Q: The target is a bacterial transcriptional regulator, possibly just one domain of it: MTGSAVSKRIGKRIRQIRGGKSISQEDLAGDAGLNRAYVGYIERGERNPSTETLARIAKALKVPLQKLFE

The starting antibody Fv, numbered sequentially along each chain, is: VH: EVKLVESGGGLVAPGGSLKLSCAASGFTFSTYQMSWVRQTPEKRLEWVAYISRNSDDIYYPDTVKGRFTISRDNAKNTLYLQMSSLKSEDTAIYYCIRFKNHFDYWGQGTTLTVSS VL: DVLMTQTPLSLPVSLGDQASISCRSSQTLKDDDGKIRLEWYLQKPGQSPKLLIYRVSNRYSGVPDRFSGSGSGTDFTLKISRVEAEDLGVYYCFQTLEYPFTFGGGTKLEIK

Here is the predicted structure of the unmutated complex.
Amino acid sequence: MTGSAVSKRIGKRIRQIRGGKSISQEDLAGDAGLNRAYVGYIERGERNPSTETLARIAKALKVPLQKLFE
Amino acid sequence: EVKLVESGGGLVAPGGSLKLSCAASGFTFSTYQMSWVRQTPEKRLEWVAYISRNSDDIYYPDTVKGRFTISRDNAKNTLYLQMSSLKSEDTAIYYCIRFKNHFDYWGQGTTLTVSS
Amino acid sequence: DVLMTQTPLSLPVSLGDQASISCRSSQTLKDDDGKIRLEWYLQKPGQSPKLLIYRVSNRYSGVPDRFSGSGSGTDFTLKISRVEAEDLGVYYCFQTLEYPFTFGGGTKLEIK
């Protein structure tokens, strides 16, 4: 059992922003230097990524880090 | 020309430890994810370790979790696999692999034999 | 874990024959974007494995067009339209949908 309410909310937010920009999981992962499967786990709230990982995802999505928490 | 050269393999008694190294050249090592895959004497392939470019995502399957540690030194263009509590089933050829959505370049491998 | 089952284990052929190798996964390999995360690798004698096909049917750079991949759901096939001597070796299917990423058991393509 993985994923807290906070992790699920952050993951859902990442997916919404990525979808709104028409960015694939694979391209987001590549730009962030991550594995596509790992990005999938993050988006589904199945992993709790570090703040550094979230900062790299935010940079790859071209949004401020705080957007991932909204 | 991309090169991945593994070293450090050898014969080890059960319970022993060994550290593998992989020297990378011909590409910008720090921008690639890296992996170790092993091939058993029966020719089965098993993914045994993964590390993201900044070492902020690391994965091990349960078969080696707690015994193997993947690490990288981006300044030296080197990937490592520290192995401990070795078992006979760890006997394999260990490949250093560059990862970008796929295992797009494999080294030649280094052989670990665990035998009493 | 996703189990990958290959058949046959050994496939003897004559040069010029068509060859067909099967791979079955224990679950769908479709990711969140609808891409199917199935790859094929060839290990020639004395060499390390090399990527042939990714996402079921896409040939990697430098792979001849006599190689083709197909499949859906849990059933996947690699075909070689006219086997050449350089095609001999062990073929592996591989999934990258879920950790741990897993290989099939291999299919040895060899001369009759």
């Amino acid at each position: 059992m993985t994923g807290s309410a906070v992790s699920k909310r952050i993951g859902k937010r990442i997916r919404q922003i990525r979808g709104g920009k028409s960015i694939s999981q694979e391209d987001l992962a590549g730009d962030a230097g991550l594995n596509r499967a790992y990005v999938g786990y993050i988006e589904r709230g199945e992993r709790n990524p570090s703040t550094e990982t979230l900062a790299r995802i935010a940079k790859a999505l071209k949004v401020p880090l705080q957007k991932l928490f909204e | 020309e991309v090169k991945l050269v593994e070293s450090g393999g050898g014969l080890v008694a059960p319970g022993g430890s060994l550290k593998l190294s992989c020297a990378a050249s011909g590409f910008t090592f720090s921008t690639y994810q890296m992996s170790w895959v092993r091939q058993t004497p029966e020719k089965r392939l098993e993914w045994v370790a993964y590390i993201s470019r900044n070492s902020d995502d690391i994965y091990y399957p349960d078969t080696v979790k707690g015994r193997f540690t993947i690490s990288r030194d981006n300044a030296k263009n080197t990937l490592y696999l520290q192995m401990s509590s070795l078992k006979s089933e760890d006997t394999a050829i260990y490949y250093c692999i560059r990862f970008k959505n796929h295992f797009d370049y494999w080294g030649q491998g280094t052989t670990l034999t665990v035998s009493s | 874990d996703v189990l990958m089952t290959q058949t046959p284990l050994s496939l003897p052929v004559s040069l010029g024959d068509q060859a067909s190798i099967s791979c079955r996964s224990s679950q769908t390999l479709k990711d969140d974007d609808g891409k199917i995360r199935l790859e094929w690798y060839l290990q020639k004698p004395g060499q390390s494995p090399k990527l042939l096909i990714y996402r079921v049917s896409n040939r990697y750079s430098g792979v001849p067009d006599r190689f083709s991949g197909s499949g859906s759901g849990t059933d996947f096939t690699l075909k070689i339209s006219r086997v050449e001597a350089e095609d001999l070796g062990v073929y592996y299917c591989f999934q990258t949908l879920e950790y741990p990423f897993t290989f099939g058991g291999g299919t040895k393509l060899e001369i009759k």

A: Every structure and binding effect described here is computed rather than measured.

Q: The first trial changes D to S at VL position 33. The aspartate forms a salt bridge with target R18 and lies against Q25, hydrogen-bonding to its backbone. Can this variant out-bind the starting design?

A: No, it is predicted to fall far short. Serine keeps no lasting contact with the target, probably because it is too short and lacks the charge to pair with R18.

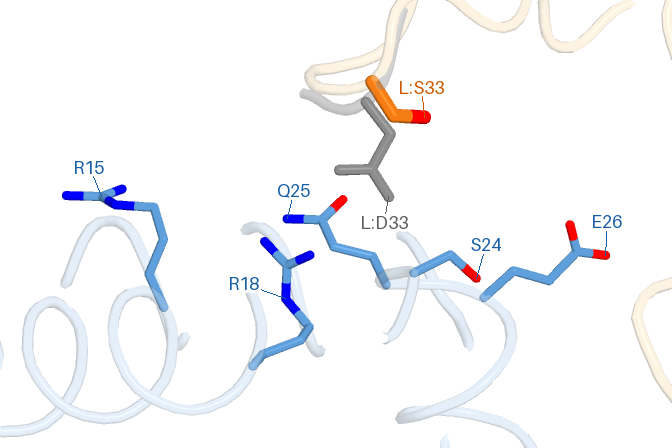
VL D to S at position 33 near target R15, R18, Q25 and E26, with the old side chain gray, the new one orange and target residues blue. Dashes in these pictures mark polar contacts in a single prediction; some don't hold up in repeat predictions, and the text doesn't count them.

Q: Take R to T at VH position 53. The arginine rests on target G33, close to the like charge of target R56. Does this make the binder stickier?

A: Yes, it is predicted to be stickier, and becomes the best design so far. The threonine still touches G33, adds a backbone-to-backbone hydrogen bond with it, and hydrogen-bonds to R56. Relief of charge repulsion likely helps, although VH N101 loses its hydrogen bond to target E26.

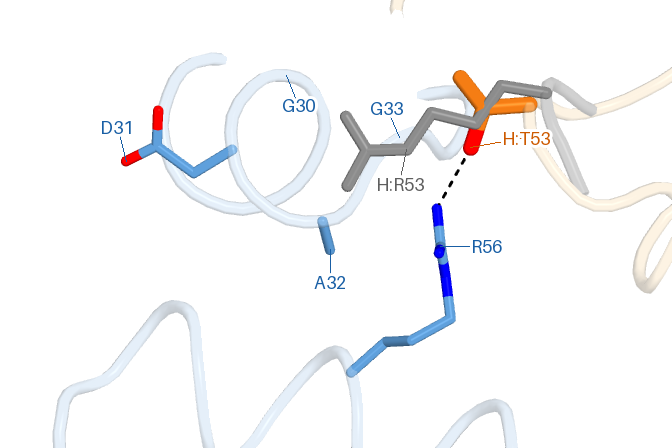
VH R to T at position 53, beside target G33 and R56.

Q: Now combine Y to Q at VH position 50, T to V at VH position 53 and D to K at VL position 31. The tyrosine lies against target N35 and bonds to its backbone, the threonine holds G33 and R56, and the aspartate pairs with target R36. How does this compare with the best design so far?

A: It is predicted to bind far more weakly, with no reliable placement on the target. Lysine facing R36 could turn attraction into repulsion, but the trial cannot single out a cause.

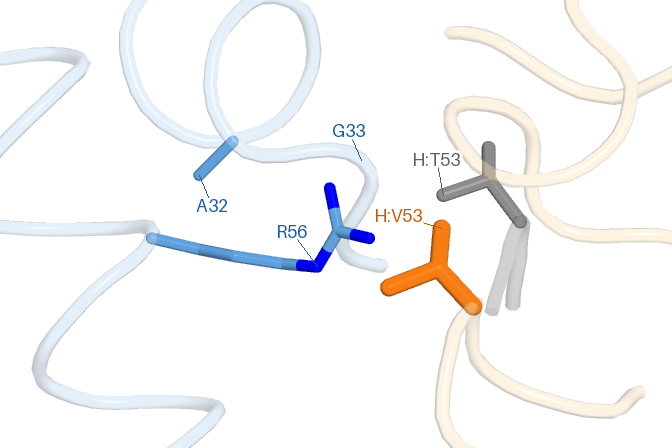
VH T to V at position 53, with target A32, G33 and R56.

Q: Does the binder do better with Y to K at VH position 50, R to N at VL position 55 and L to F at VL position 97? The tyrosine contacts target N35, the arginine pairs with E26, and the leucine's backbone bonds to R36.

A: No, predicted binding is far worse. The modelled arrangement is too uncertain to read contacts from, though losing both a ring and a salt bridge may contribute.

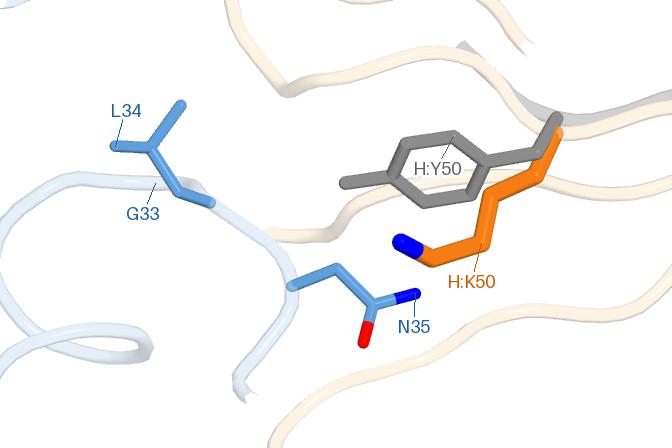
VH Y to K at position 50, laid onto the earlier design's pose near target G33, L34 and N35.

Q: VH D57 sits against target Y38. Were the binder to carry D to G at that position, how would it fare?

A: It is expected to bind worse. Glycine has no side chain to meet Y38, and its flexibility may also loosen the loop.

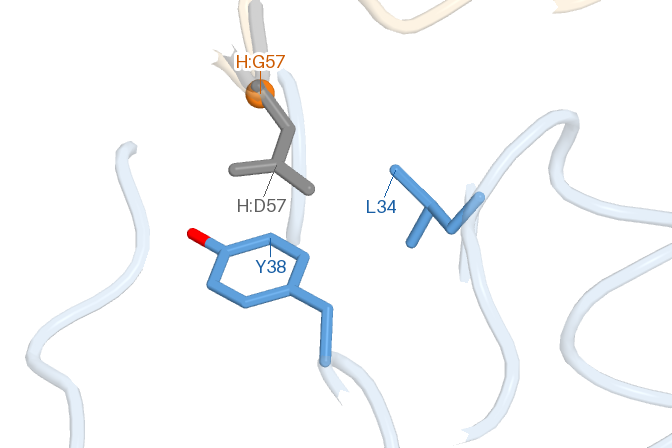
VH D to G at position 57, near target L34 and Y38.

Q: What is the verdict on N to Y at VH position 54, N to H at VH position 101 and T to K at VL position 96? The asparagines touch target R56 and E26 respectively, and the threonine's backbone bonds to R36.

A: Favorable: predicted binding goes up, and all three carry forward in the best design so far. Each keeps its partner. VH T53 trades its bond to R56 for another to the G33 backbone, and VH D56 settles against target T53. The rings may offer broader contact, especially tyrosine against arginine, but no change is isolated.

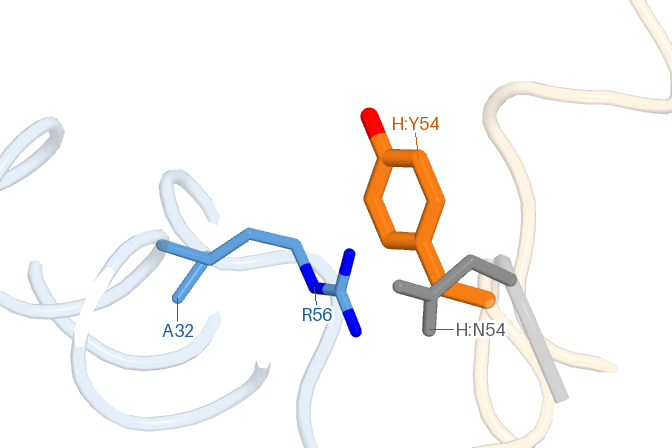
VH N to Y at position 54, beside target A32 and R56.

Q: VL K35 has no persistent target contact. Can K to R at this position out-bind the best design so far?

A: No, the prediction is a tie, and lysine stays. Arginine forms a salt bridge with target E26, perhaps adding little because VL R37 and R55 already pair with it.

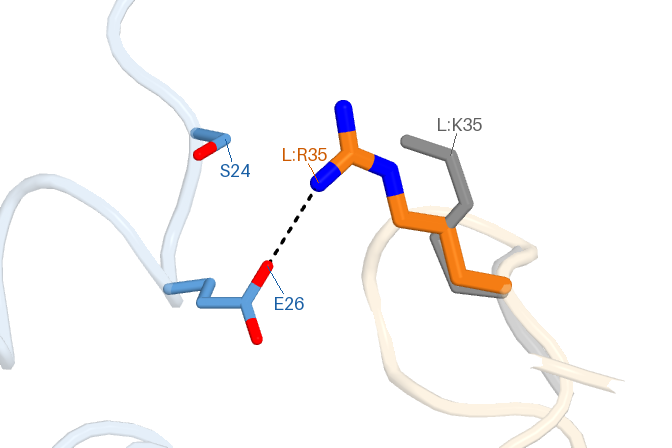
VL K to R at position 35, near target S24 and E26.

Q: VH F99 leans on target N35. Does F to Y at this position make the binder stickier?

A: No, it is predicted to be about equally sticky, so phenylalanine stays. Tyrosine makes the same contact, and its hydroxyl apparently finds no target partner.

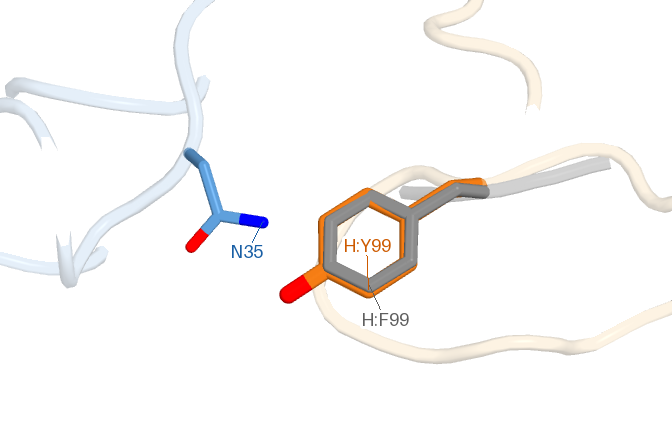
VH F to Y at position 99, beside target N35.

Q: Consider Y to W at VH position 54, D to Y at VL position 33 and R to Q at VL position 37. The tyrosine touches target R56, the aspartate holds R18 and Q25, and the arginine pairs with E26 while lying against R36. How does this variant bind?

A: Far more weakly, according to the prediction. Tryptophan still meets R56, the new tyrosine touches Q25 and hydrogen-bonds to R18, and glutamine keeps only R36. Losing the salt bridges at VL 33 and 37 plausibly outweighs gains elsewhere, such as VL D32 pairing with target R15.

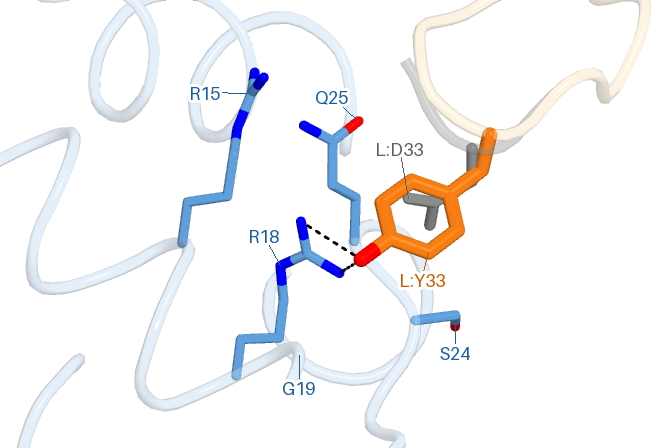
VL D to Y at position 33, near target R15, R18 and Q25.

Q: VH S52 only grazes target G33 and L34. Is binding better with S to G at this position?

A: No, it is predicted to be worse. Glycine just brushes G33. VH D57 gains a bond to the N35 backbone, but VH Q33 loses its own and no longer packs against L34. The serine may therefore help position its neighbors.

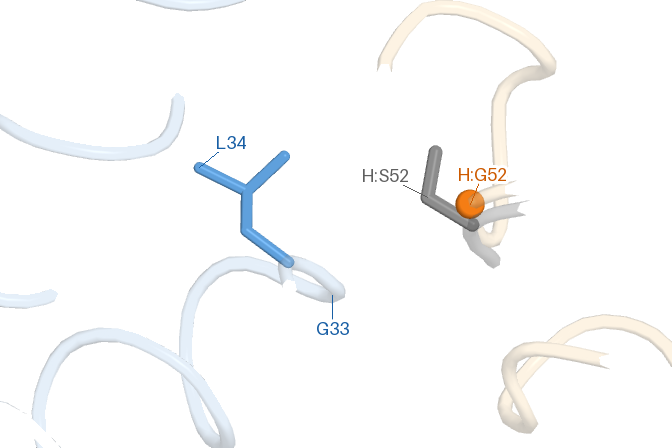
VH S to G at position 52, beside target G33 and L34.

Q: Suppose the binder carries Y to K at VH position 50, Y to N at VH position 54 and D to K at VL position 33. These residues currently contact target N35, R56, and R18 with Q25, respectively. How would it fare?

A: It is expected to do far worse, and no dependable complex emerges. Lysine near R18 would likely be repelled, which fits the cost of serine there, though the VH changes may share the blame.

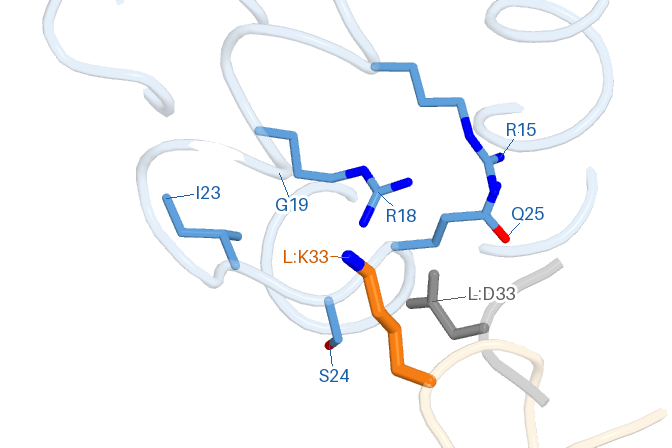
VL D to K at position 33, near target R15, R18 and Q25.

Q: What is the verdict on T to V alone at VH position 53? The threonine touches target G33 and bonds to it through both backbone and side chain.

A: Neutral: predicted binding is flat, and threonine stays. Valine keeps the packing and the backbone bond, so the hydroxyl seems dispensable. The earlier gain here probably owes more to replacing arginine with something small and uncharged.

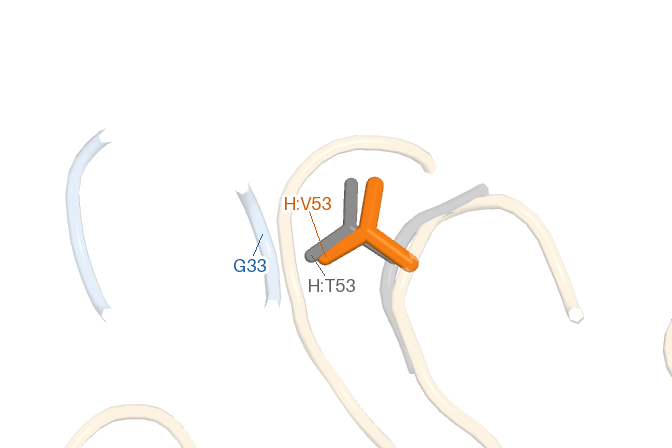
VH T to V at position 53, beside target G33.

Q: In VH, take D to E at position 56, D to T at position 57 and F to N at position 99. D56 bonds to target T53 and pairs with target R56, D57 touches Y38, and F99 touches N35. Can this out-bind the best design so far?

A: No, it is predicted to fall well short. Glutamate keeps the salt bridge but loses target T53, threonine still meets Y38, and asparagine hardly reaches N35. Poorer fit at T53 and N35 may be responsible, despite new contacts from VH Y59 to Y38 and VH H101 to E26.

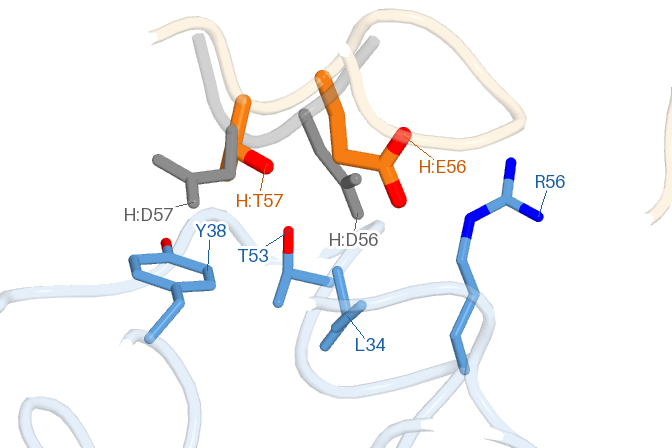
VH D to E at position 56 and D to T at position 57, with target L34, Y38, T53 and R56.

Q: Is the binder stickier with Y to W at VH position 50, Y to L at VH position 54 and R to W at VL position 37? The tyrosines contact target N35 and R56 respectively, and the arginine pairs with E26 and touches R36.

A: No, it is predicted to be much less sticky. Each replacement still touches the same partners, but the bond to the N35 backbone and this salt bridge to E26 disappear. VH F99 and VL D31 also lose packing, so the bulky tryptophans may be disturbing the fit.

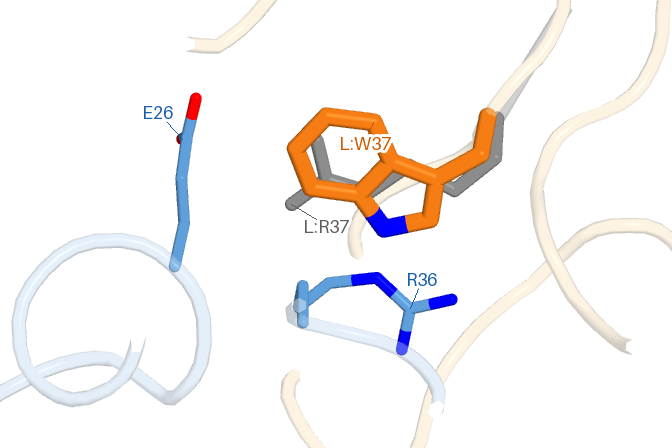
VL R to W at position 37, beside target E26 and R36.

Q: Take Y to F alone at VH position 50, where tyrosine lies against target N35 and bonds to its backbone. How does it compare?

A: It is predicted to bind about as well, and tyrosine stays. Phenylalanine keeps the packing without the hydrogen bond, suggesting that the ring matters more than the hydroxyl.

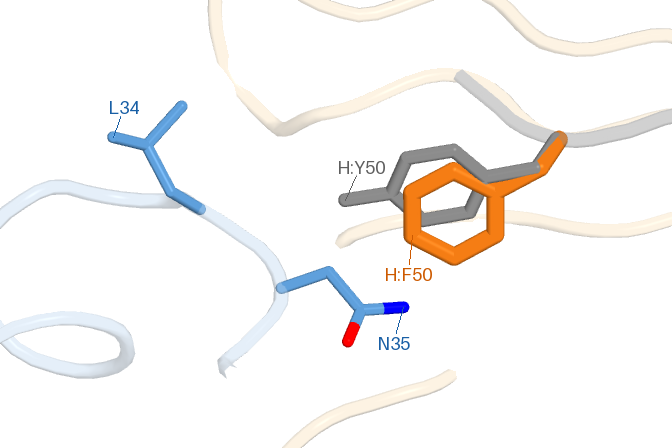
VH Y to F at position 50, near target L34 and N35.

Q: Does the binder do better with F to Q at VH position 99, F to L at VH position 103 and K to R at VL position 35? F99 touches target N35, while the other two have no lasting target contact.

A: Yes, predicted binding is better, and all three are kept. Glutamine hydrogen-bonds to N35, as VL Y99 now does, and leucine stays clear of the target. The arginine pairs with E26 while VL R55 lets go of it. Since that change ties alone, the gain probably involves the VH changes. Glutamine may reach N35 where the shorter asparagine does not, but its effect is not isolated.

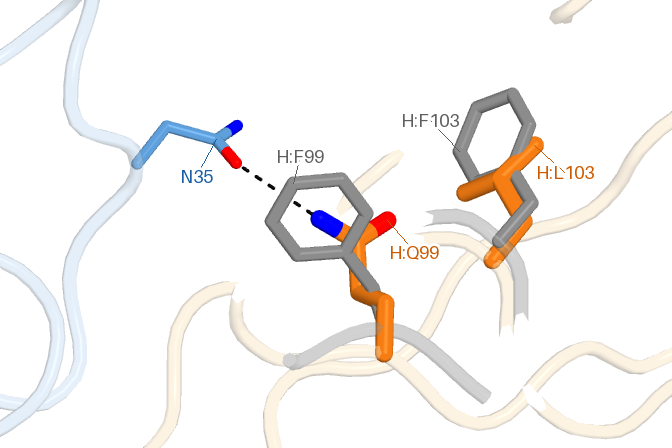
VH F to Q at position 99 and F to L at position 103, with target N35.

Q: Which design is best overall?

A: That last variant, which is predicted to bind far better than the start. It carries T53, Y54, Q99, H101 and L103 in VH, and R35 and K96 in VL: VH: EVKLVESGGGLVAPGGSLKLSCAASGFTFSTYQMSWVRQTPEKRLEWVAYISTYSDDIYYPDTVKGRFTISRDNAKNTLYLQMSSLKSEDTAIYYCIRQKHHLDYWGQGTTLTVSS VL: DVLMTQTPLSLPVSLGDQASISCRSSQTLKDDDGRIRLEWYLQKPGQSPKLLIYRVSNRYSGVPDRFSGSGSGTDFTLKISRVEAEDLGVYYCFQKLEYPFTFGGGTKLEIK

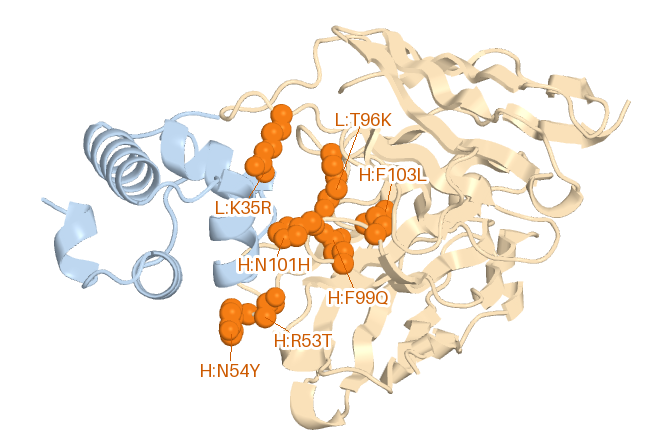
The whole final complex, with the target pale blue, the binder pale orange and side chains that differ from the start as orange spheres.

Q: What does this target want from a binder?

A: The predictions favor acidic residues facing its arginines: aspartate at VL 33 for R18 most clearly, and also at VL 31 for R36, VL 32 for R44 and VH 56 for R56. Target E26 suits arginine at VL 37, though an extra positive partner brings no gain alone.

Around target N35, they favor tyrosine or phenylalanine at VH 50, with hydrogen bonds from VH Q33, VH Q99 and VL Y99. Near target G33 and R56, VH 53 should be small and uncharged, and tyrosine suits VH 54, though that evidence comes from combined changes.

They disfavor glycine at VH 52 or 57, positive charge facing the target's arginines, and trading salt bridges for neutral contacts, even bulky ones.